The surface that this binder covers is a stretch of β-sheet, where exposed hydrophobic side chains and a tyrosine lie between turns carrying acidic residues. It belongs to a PqqD family protein from Tistrella, and the binder is a 66-residue minibinder.

Target sequence: MTQPAPASSVLSPETLVRIRPGILTAEMDGETVLLDAESGAYSALGSTGSRIAALIAEPVSLGDLCRQLTGIYAVDSETCLADVTPFLEGLIGDGLVDVAG

Starting binder sequence: SKILYKRQDGHILGIEFYRDKNGRRKVIIYVLSLSERDIRIMRVIAKMLRENGITDIEVKFPEEIQ

Structure prediction before any mutation:
Amino acid sequence: MTQPAPASSVLSPETLVRIRPGILTAEMDGETVLLDAESGAYSALGSTGSRIAALIAEPVSLGDLCRQLTGIYAVDSETCLADVTPFLEGLIGDGLVDVAG
Amino acid sequence: SKILYKRQDGHILGIEFYRDKNGRRKVIIYVLSLSERDIRIMRVIAKMLRENGITDIEVKFPEEIQ
């Protein structure tokens, strides 16, 4: 296993994340497919994940990401951060999202 | 050379990258389930690859993978 447990403290509200340059994206009936055509890593994202992928096309902090999401969804910022963090950690572990900056 | 795909939490597609004897890229997409969603994801991935200049794409299903 090259991905240790996600107890990483690297992701904080100030951490900037983005879709890694060169990752291919395509929409599929309200879902999004991310593909690394060099490694074969891919992810198929549902509607909420698709929104997040669009918001992190450019570098954005987790705090700012959640501020935007709470403006769209009926969710508080604490819950948003708790949900978004493991989601982004998974995409980072697959090489689809970078910690920018 | 061969690029091994990475499977994520119940993902049932695998993607392998090769180069043929002429140096052209070839991709094999392994569709490990016959669910409608996974077949649609395979089609999207194949389209994404073609749009990015990879046209030698083979799709393999469970009976073909044994």
């Amino acid at each position: 296993m090259t991905q240790p447990a996600p107890a990483s403290s690297v992701l904080s509200p100030e951490t900037l994340v983005r879709i890694r340059p060169g990752i291919l994206t395509a929409e599929m009936d309200g879902e999004t497919v991310l593909l690394d055509a060099e490694s074969g890593a891919y992810s198929a994202l549902g509607s909420t994940g698709s929104r997040i992928a669009a918001l992190i096309a450019e570098p954005v902090s987790l705090g700012d990401l959640c501020r935007q999401l709470t403006g769209i969804y009926a969710v508080d910022s604490e819950t948003c951060l708790a949900d978004v963090t493991p989601f982004l950690e998974g995409l980072i572990g697959d090489g689809l999202v970078d910690v920018a900056g | 050379s061969k690029i091994l795909y990475k499977r994520q939490d119940g993902h049932i597609l695998g993607i392998e990258f090769y180069r043929d004897k002429n140096g052209r890229r070839k991709v094999i997409i392994y569709v490990l389930s016959l669910s409608e969603r996974d077949i649609r994801i395979m089609r999207v991935i194949a389209k994404m690859l073609r749009e990015n200049g990879i046209t030698d794409i083979e799709v393999k299903f469970p009976e073909e993978i044994q």

All structures and outcomes described here are computed predictions, untested by experiment.

At the start, the binder's helix lays I41, V44, I45, M48 and L49 across the sheet. Its first strand runs alongside, with L13 making a backbone hydrogen bond to target Y42. Around the rim, binder R25, R37 and R40 pair with target E38, E31 and D29, respectively. Each variant edits the working design, meaning the best binder so far, and is compared with it.

Predicted binding strength for the K6E + I15V variant seems level with the starting design. Binder position 6 has no lasting contact either way, while the shortened residue 15, formerly resting on target G40, only grazes S39 and G40. The binder shifts, so that its L13 stops packing against target Y42 and its R7 reaches target S43, F87 and G90. These changes may cancel, and neither edit is kept.

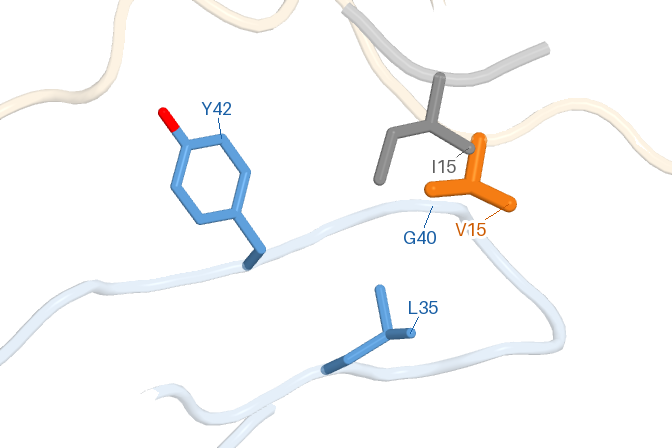
I15V beside target L35, G40 and Y42, with the old side chain gray, the new one orange and target residues blue. Here and below, any dashes link polar atoms that lie close in one sampled model; the text counts only contacts that most of the models share.

The modelled complex with the binder bearing R40E is likely about as tight as before. Reversing the charge removes the salt bridge to target D29, but glutamate still leans on target M28. That ion pair apparently contributes little, as is common near solvent. The arginine stays.

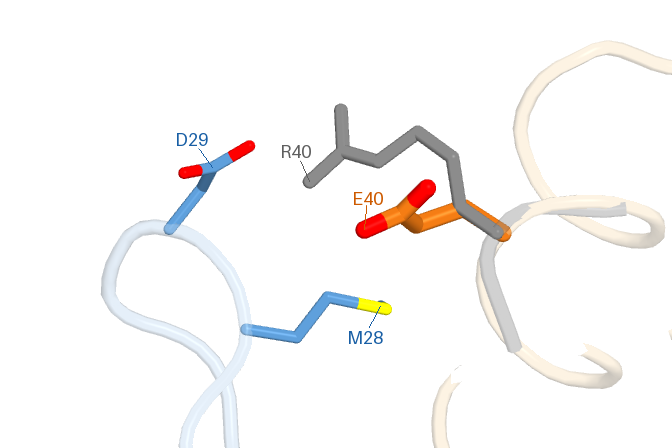
R40E beside target M28 and D29.

Applied to the working design, R25W is predicted to disfavor binding and is dropped. The arginine pairs with target E38, which tryptophan cannot do. The variant has no reliably placed structure, however, so the cause of the decline remains uncertain.

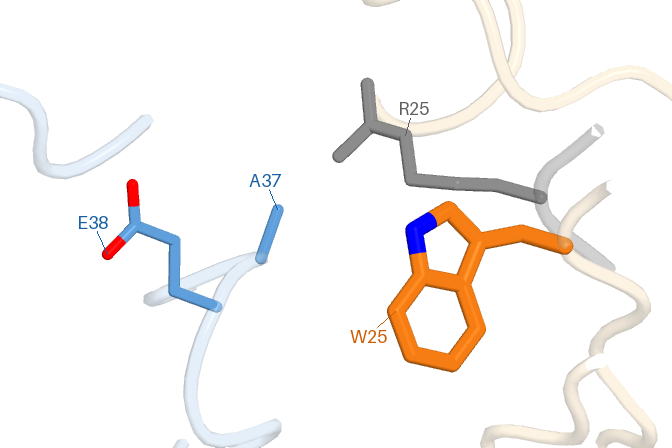
R25W with target A37 and E38.

The expectation is that Q8Y + R40K leaves binding essentially unchanged. Binder position 8, previously free, now sets a ring against target Y42, S43 and D94, and the lysine preserves the contacts with target M28 and D29. Binder L49 gains target A37, while binder R25 loses its salt bridge. The added packing brings no net benefit, and the pair is set aside.

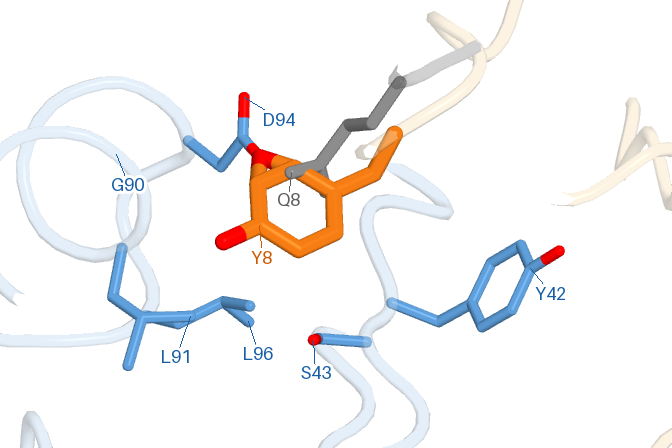
Q8Y among target residues including Y42, S43 and D94.

Modelling suggests that, with N52R, the binder retains its affinity. Both side chains lie against target L24. The binder shifts and its R25 again parts from target E38 without evident cost, which suggests that this bridge is dispensable. The working design stands.

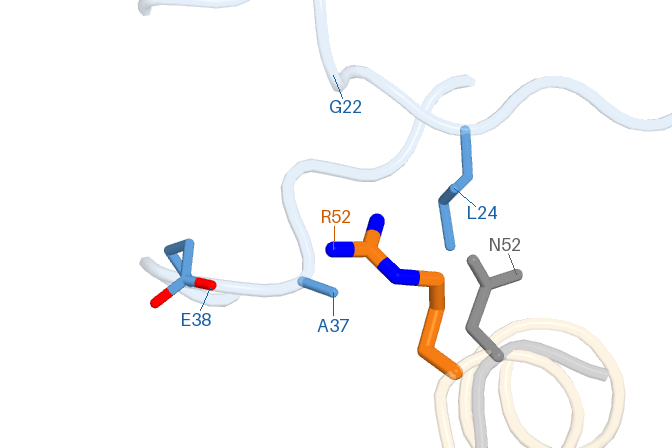
N52R near target G22, L24, A37 and E38.

Should the binder carry V44T, its affinity is predicted to rise. Valine touches target M28 and V33, whereas threonine, similar in shape but with a hydroxyl replacing a methyl, touches only V33. A small, more polar residue may suit a partly exposed site, though the contacts do not explain the gain. V44T enters the working design.

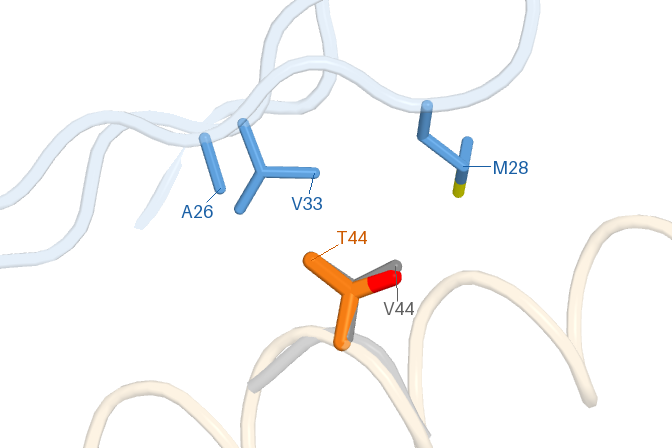
V44T over target A26, M28 and V33.

Computed binding strength for the T44M variant is lower than for the working design. Methionine extends beyond target V33 to A26, E27 and M28, but binder I41 loses target M28 and the bridge from binder R25 opens. The longer side chain may gain its contacts by crowding a neighbor. Threonine is retained.

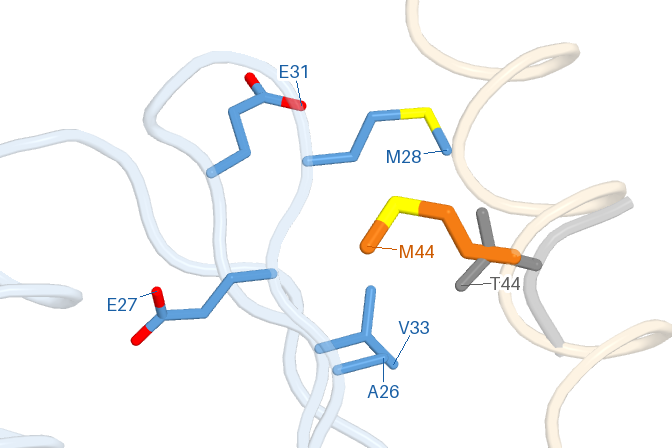
T44M with target A26, E27, M28, E31 and V33.

The complex with the binder bearing F17P is predicted to be much tighter. Phenylalanine covers target A37, S39 and G40. Proline covers the same turn plus E38, and the binder resettles with its I15 against target G40. The compact ring plausibly lets the strand fit the turn more closely, and its restricted backbone may also help. F17P is carried forward.

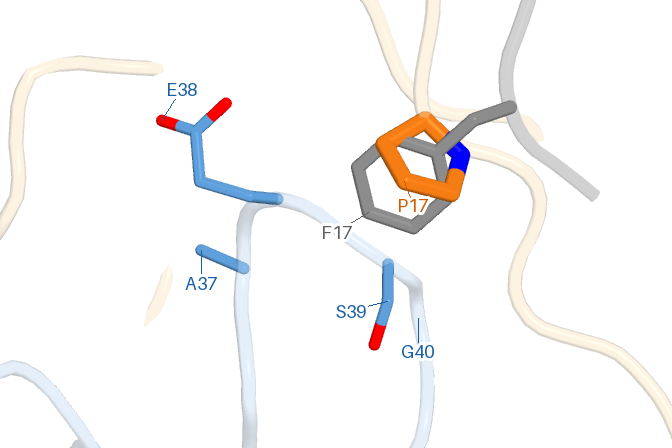
F17P at target A37, E38, S39 and G40.

Applied to this working design, I12T + I41R is computed to be roughly neutral. Binder position 12 only brushes target Y42 in either form. Residue 41 keeps target A44 but trades packing on M28 for a salt bridge to E31, and binder H11 gains target Y42. The exchange appears even and is not adopted.

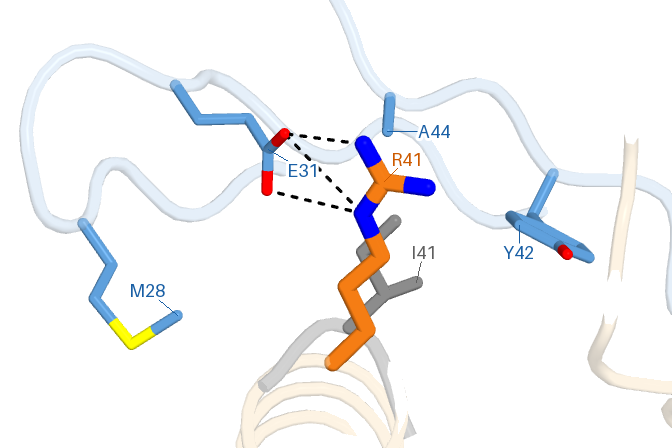
I41R among target M28, E31, Y42 and A44.

R37V + M48L is expected to weaken binding. Valine gives up the salt bridge to target E31, and leucine, branched and shorter than methionine, keeps target L24, T25, A26 and L35 but misses V33. Binder R40 also loses its bridge to target D29, and binder I41 its contact with target M28. Either edit could be responsible, and both are discarded.

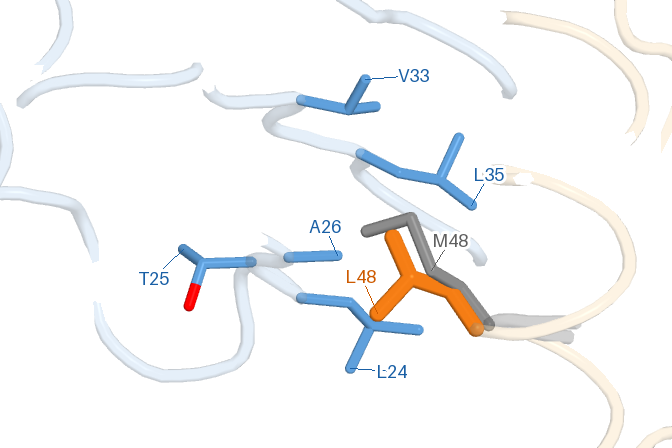
M48L over target L24, T25, A26, V33 and L35.

Modelling suggests that, with K2P + I41L, the binder gains affinity. Binder position 2 has no stable contact before or after. Residue 41 keeps target M28 and moves from A44 to V33, which binder T44 relinquishes, while binder L49 reaches target A37. Leucine's branching may seat the helix better, but an effect of proline on its loop cannot be excluded. Both edits join the working design.

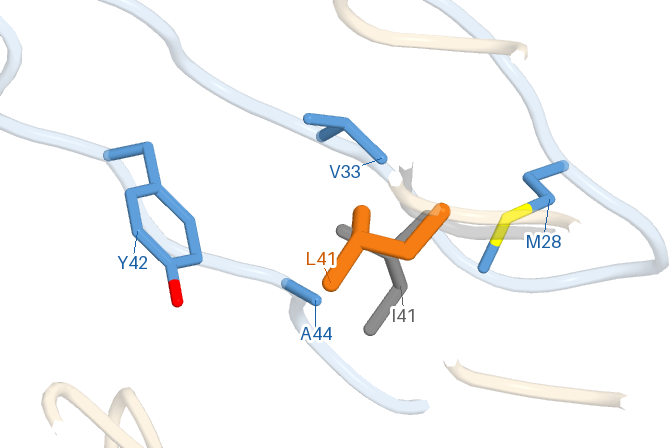
I41L with target M28, V33, Y42 and A44.

Should the binder carry N52Y, its predicted affinity holds steady. Tyrosine keeps the contact with target L24, adds A37 and hydrogen-bonds to E38, and binder R7 pairs with target D94. Such polar contacts may only repay the cost of displacing water. The edit is left out.

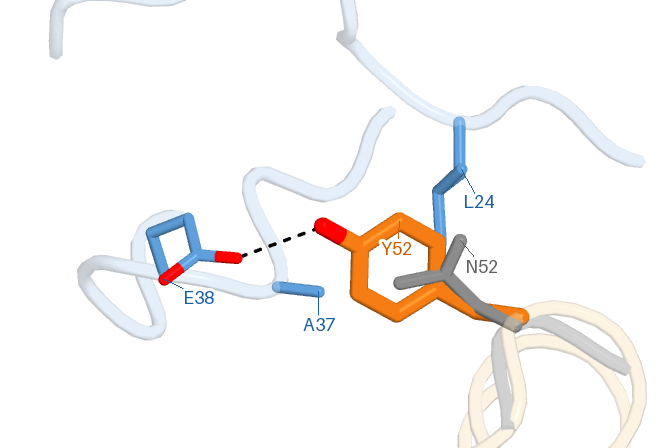
N52Y beside target L24, A37 and E38.

Modelled binding strength for the I15W variant is far lower than for the working design. Isoleucine fits against target G40 and Y42, whereas tryptophan spreads over L35, A37, S39 and G40 as the binder moves. Binder L13 loses its backbone hydrogen bond to target Y42, and binder P17 leaves target E38 and S39. The bulky indole seems to pry the strand away, and isoleucine stays.

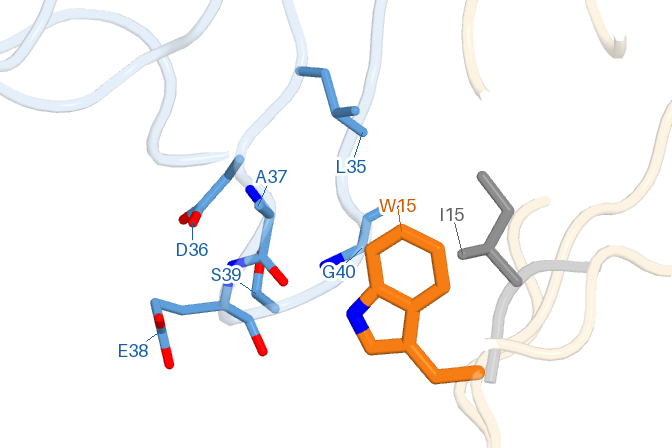
I15W near target L35 through G40, with the old binder superimposed on the new pose.

The predicted complex with the binder bearing L4Q is likely no tighter or looser. Leucine only skims target T48, I52, D83 and F87, and glutamine makes no persistent contact, so there seems little to lose. The working design is unchanged.

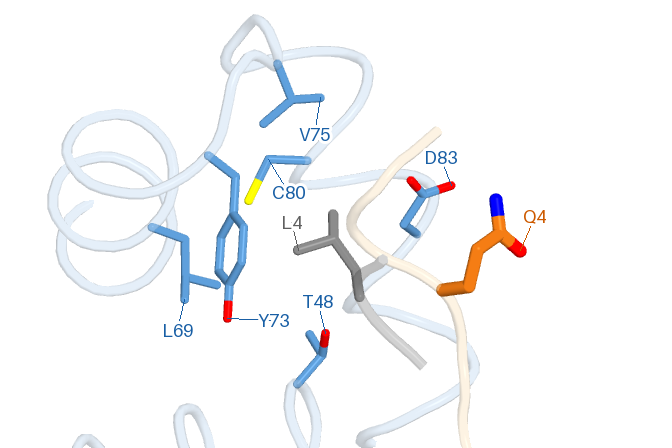
L4Q with target residues including T48 and D83.

Applied to the working design, R25N + M48I is predicted to disfavor binding strongly and is rejected. Asparagine loses the bridge to target E38. Isoleucine keeps target L24, A26 and V33 but loses T25 and L35, and binder L49 slips off target A37. Since the bridge opens harmlessly in other variants, the shorter, β-branched residue 48 is the likelier cause, although neither edit is tested alone.

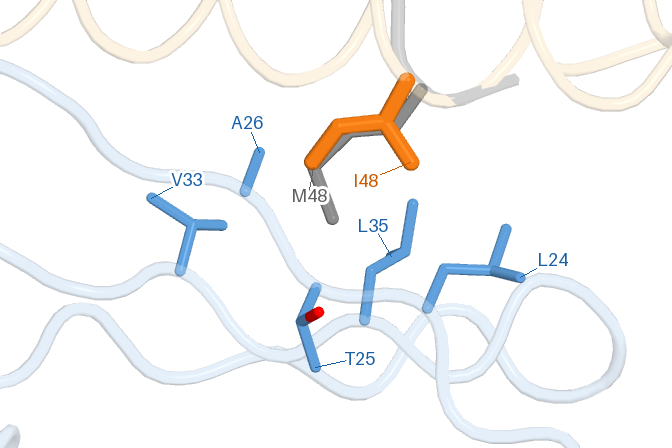
M48I over target L24, T25, A26, V33 and L35.

The expectation for L4R + K47R is that binding stays about the same. Binder position 4 gives up its faint contacts, and residue 47, previously free, just reaches target A26 and E27. Although the binder shifts, both sites seem peripheral, and neither edit is kept.

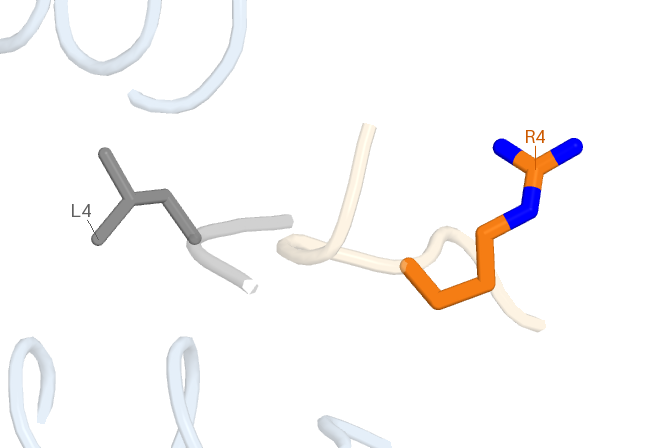
L4R, with the old binder superimposed on the new pose and no target residue near enough to draw.

Modelling suggests that, with P17Q, the binder loses affinity. Proline's packing along target E38, S39 and G40 gives way to a hydrogen bond to the E38 backbone. In the shifted complex, binder I45 gains target L35 and binder T44 loses target M28. A flexible polar side chain appears a poor substitute for the fitted ring, so proline remains.

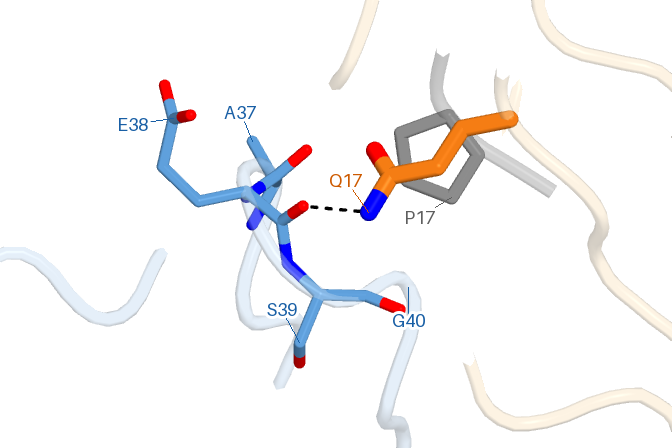
P17Q at target A37, E38, S39 and G40.

The best design overall carries K2P + F17P + I41L + V44T. It is predicted to bind far better than the starting binder, and its interface is modelled with confidence.

Final binder sequence: SPILYKRQDGHILGIEPYRDKNGRRKVIIYVLSLSERDIRLMRTIAKMLRENGITDIEVKFPEEIQ

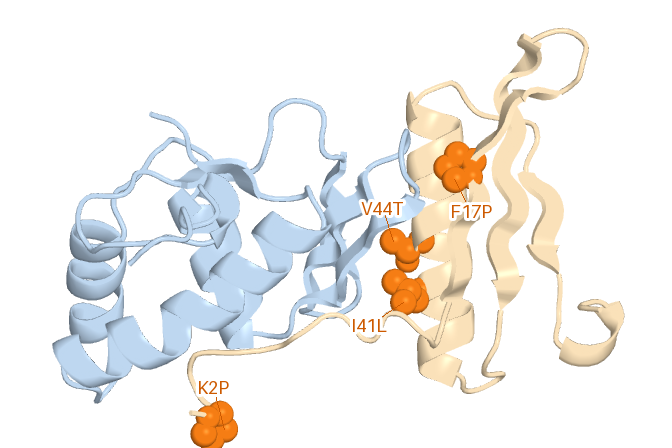
The final complex, with the target pale blue, the binder pale orange and the side chains changed by K2P, F17P, I41L and V44T as orange spheres.

Against this target, the predictions favor a strand that lies close to the sheet and its turn. Binder L13 supplies the backbone hydrogen bond to target Y42, a modest aliphatic residue at binder position 15 sits by target G40, and proline at 17 fits target E38 to G40. Tryptophan at 15 is to be avoided, and phenylalanine and glutamine both fall short at 17.

On the binder's helix, they favor methionine at 48, spanning target L24, T25, A26, V33 and L35, and leucine at 41 against target M28 and V33. Both preferences rest on paired edits, as does the warning against branched residues at 48. Position 44 does best with small, polar threonine rather than valine or methionine. Binder arginines 25, 37 and 40 complement the acidic rim. The bridges from 25 and 40 can open without predicted cost, but every variant replacing R25 or R37 fares worse, so those are prudent to keep. Extra contacts from peripheral binder positions such as 8, 47 and 52 bring no predicted gain.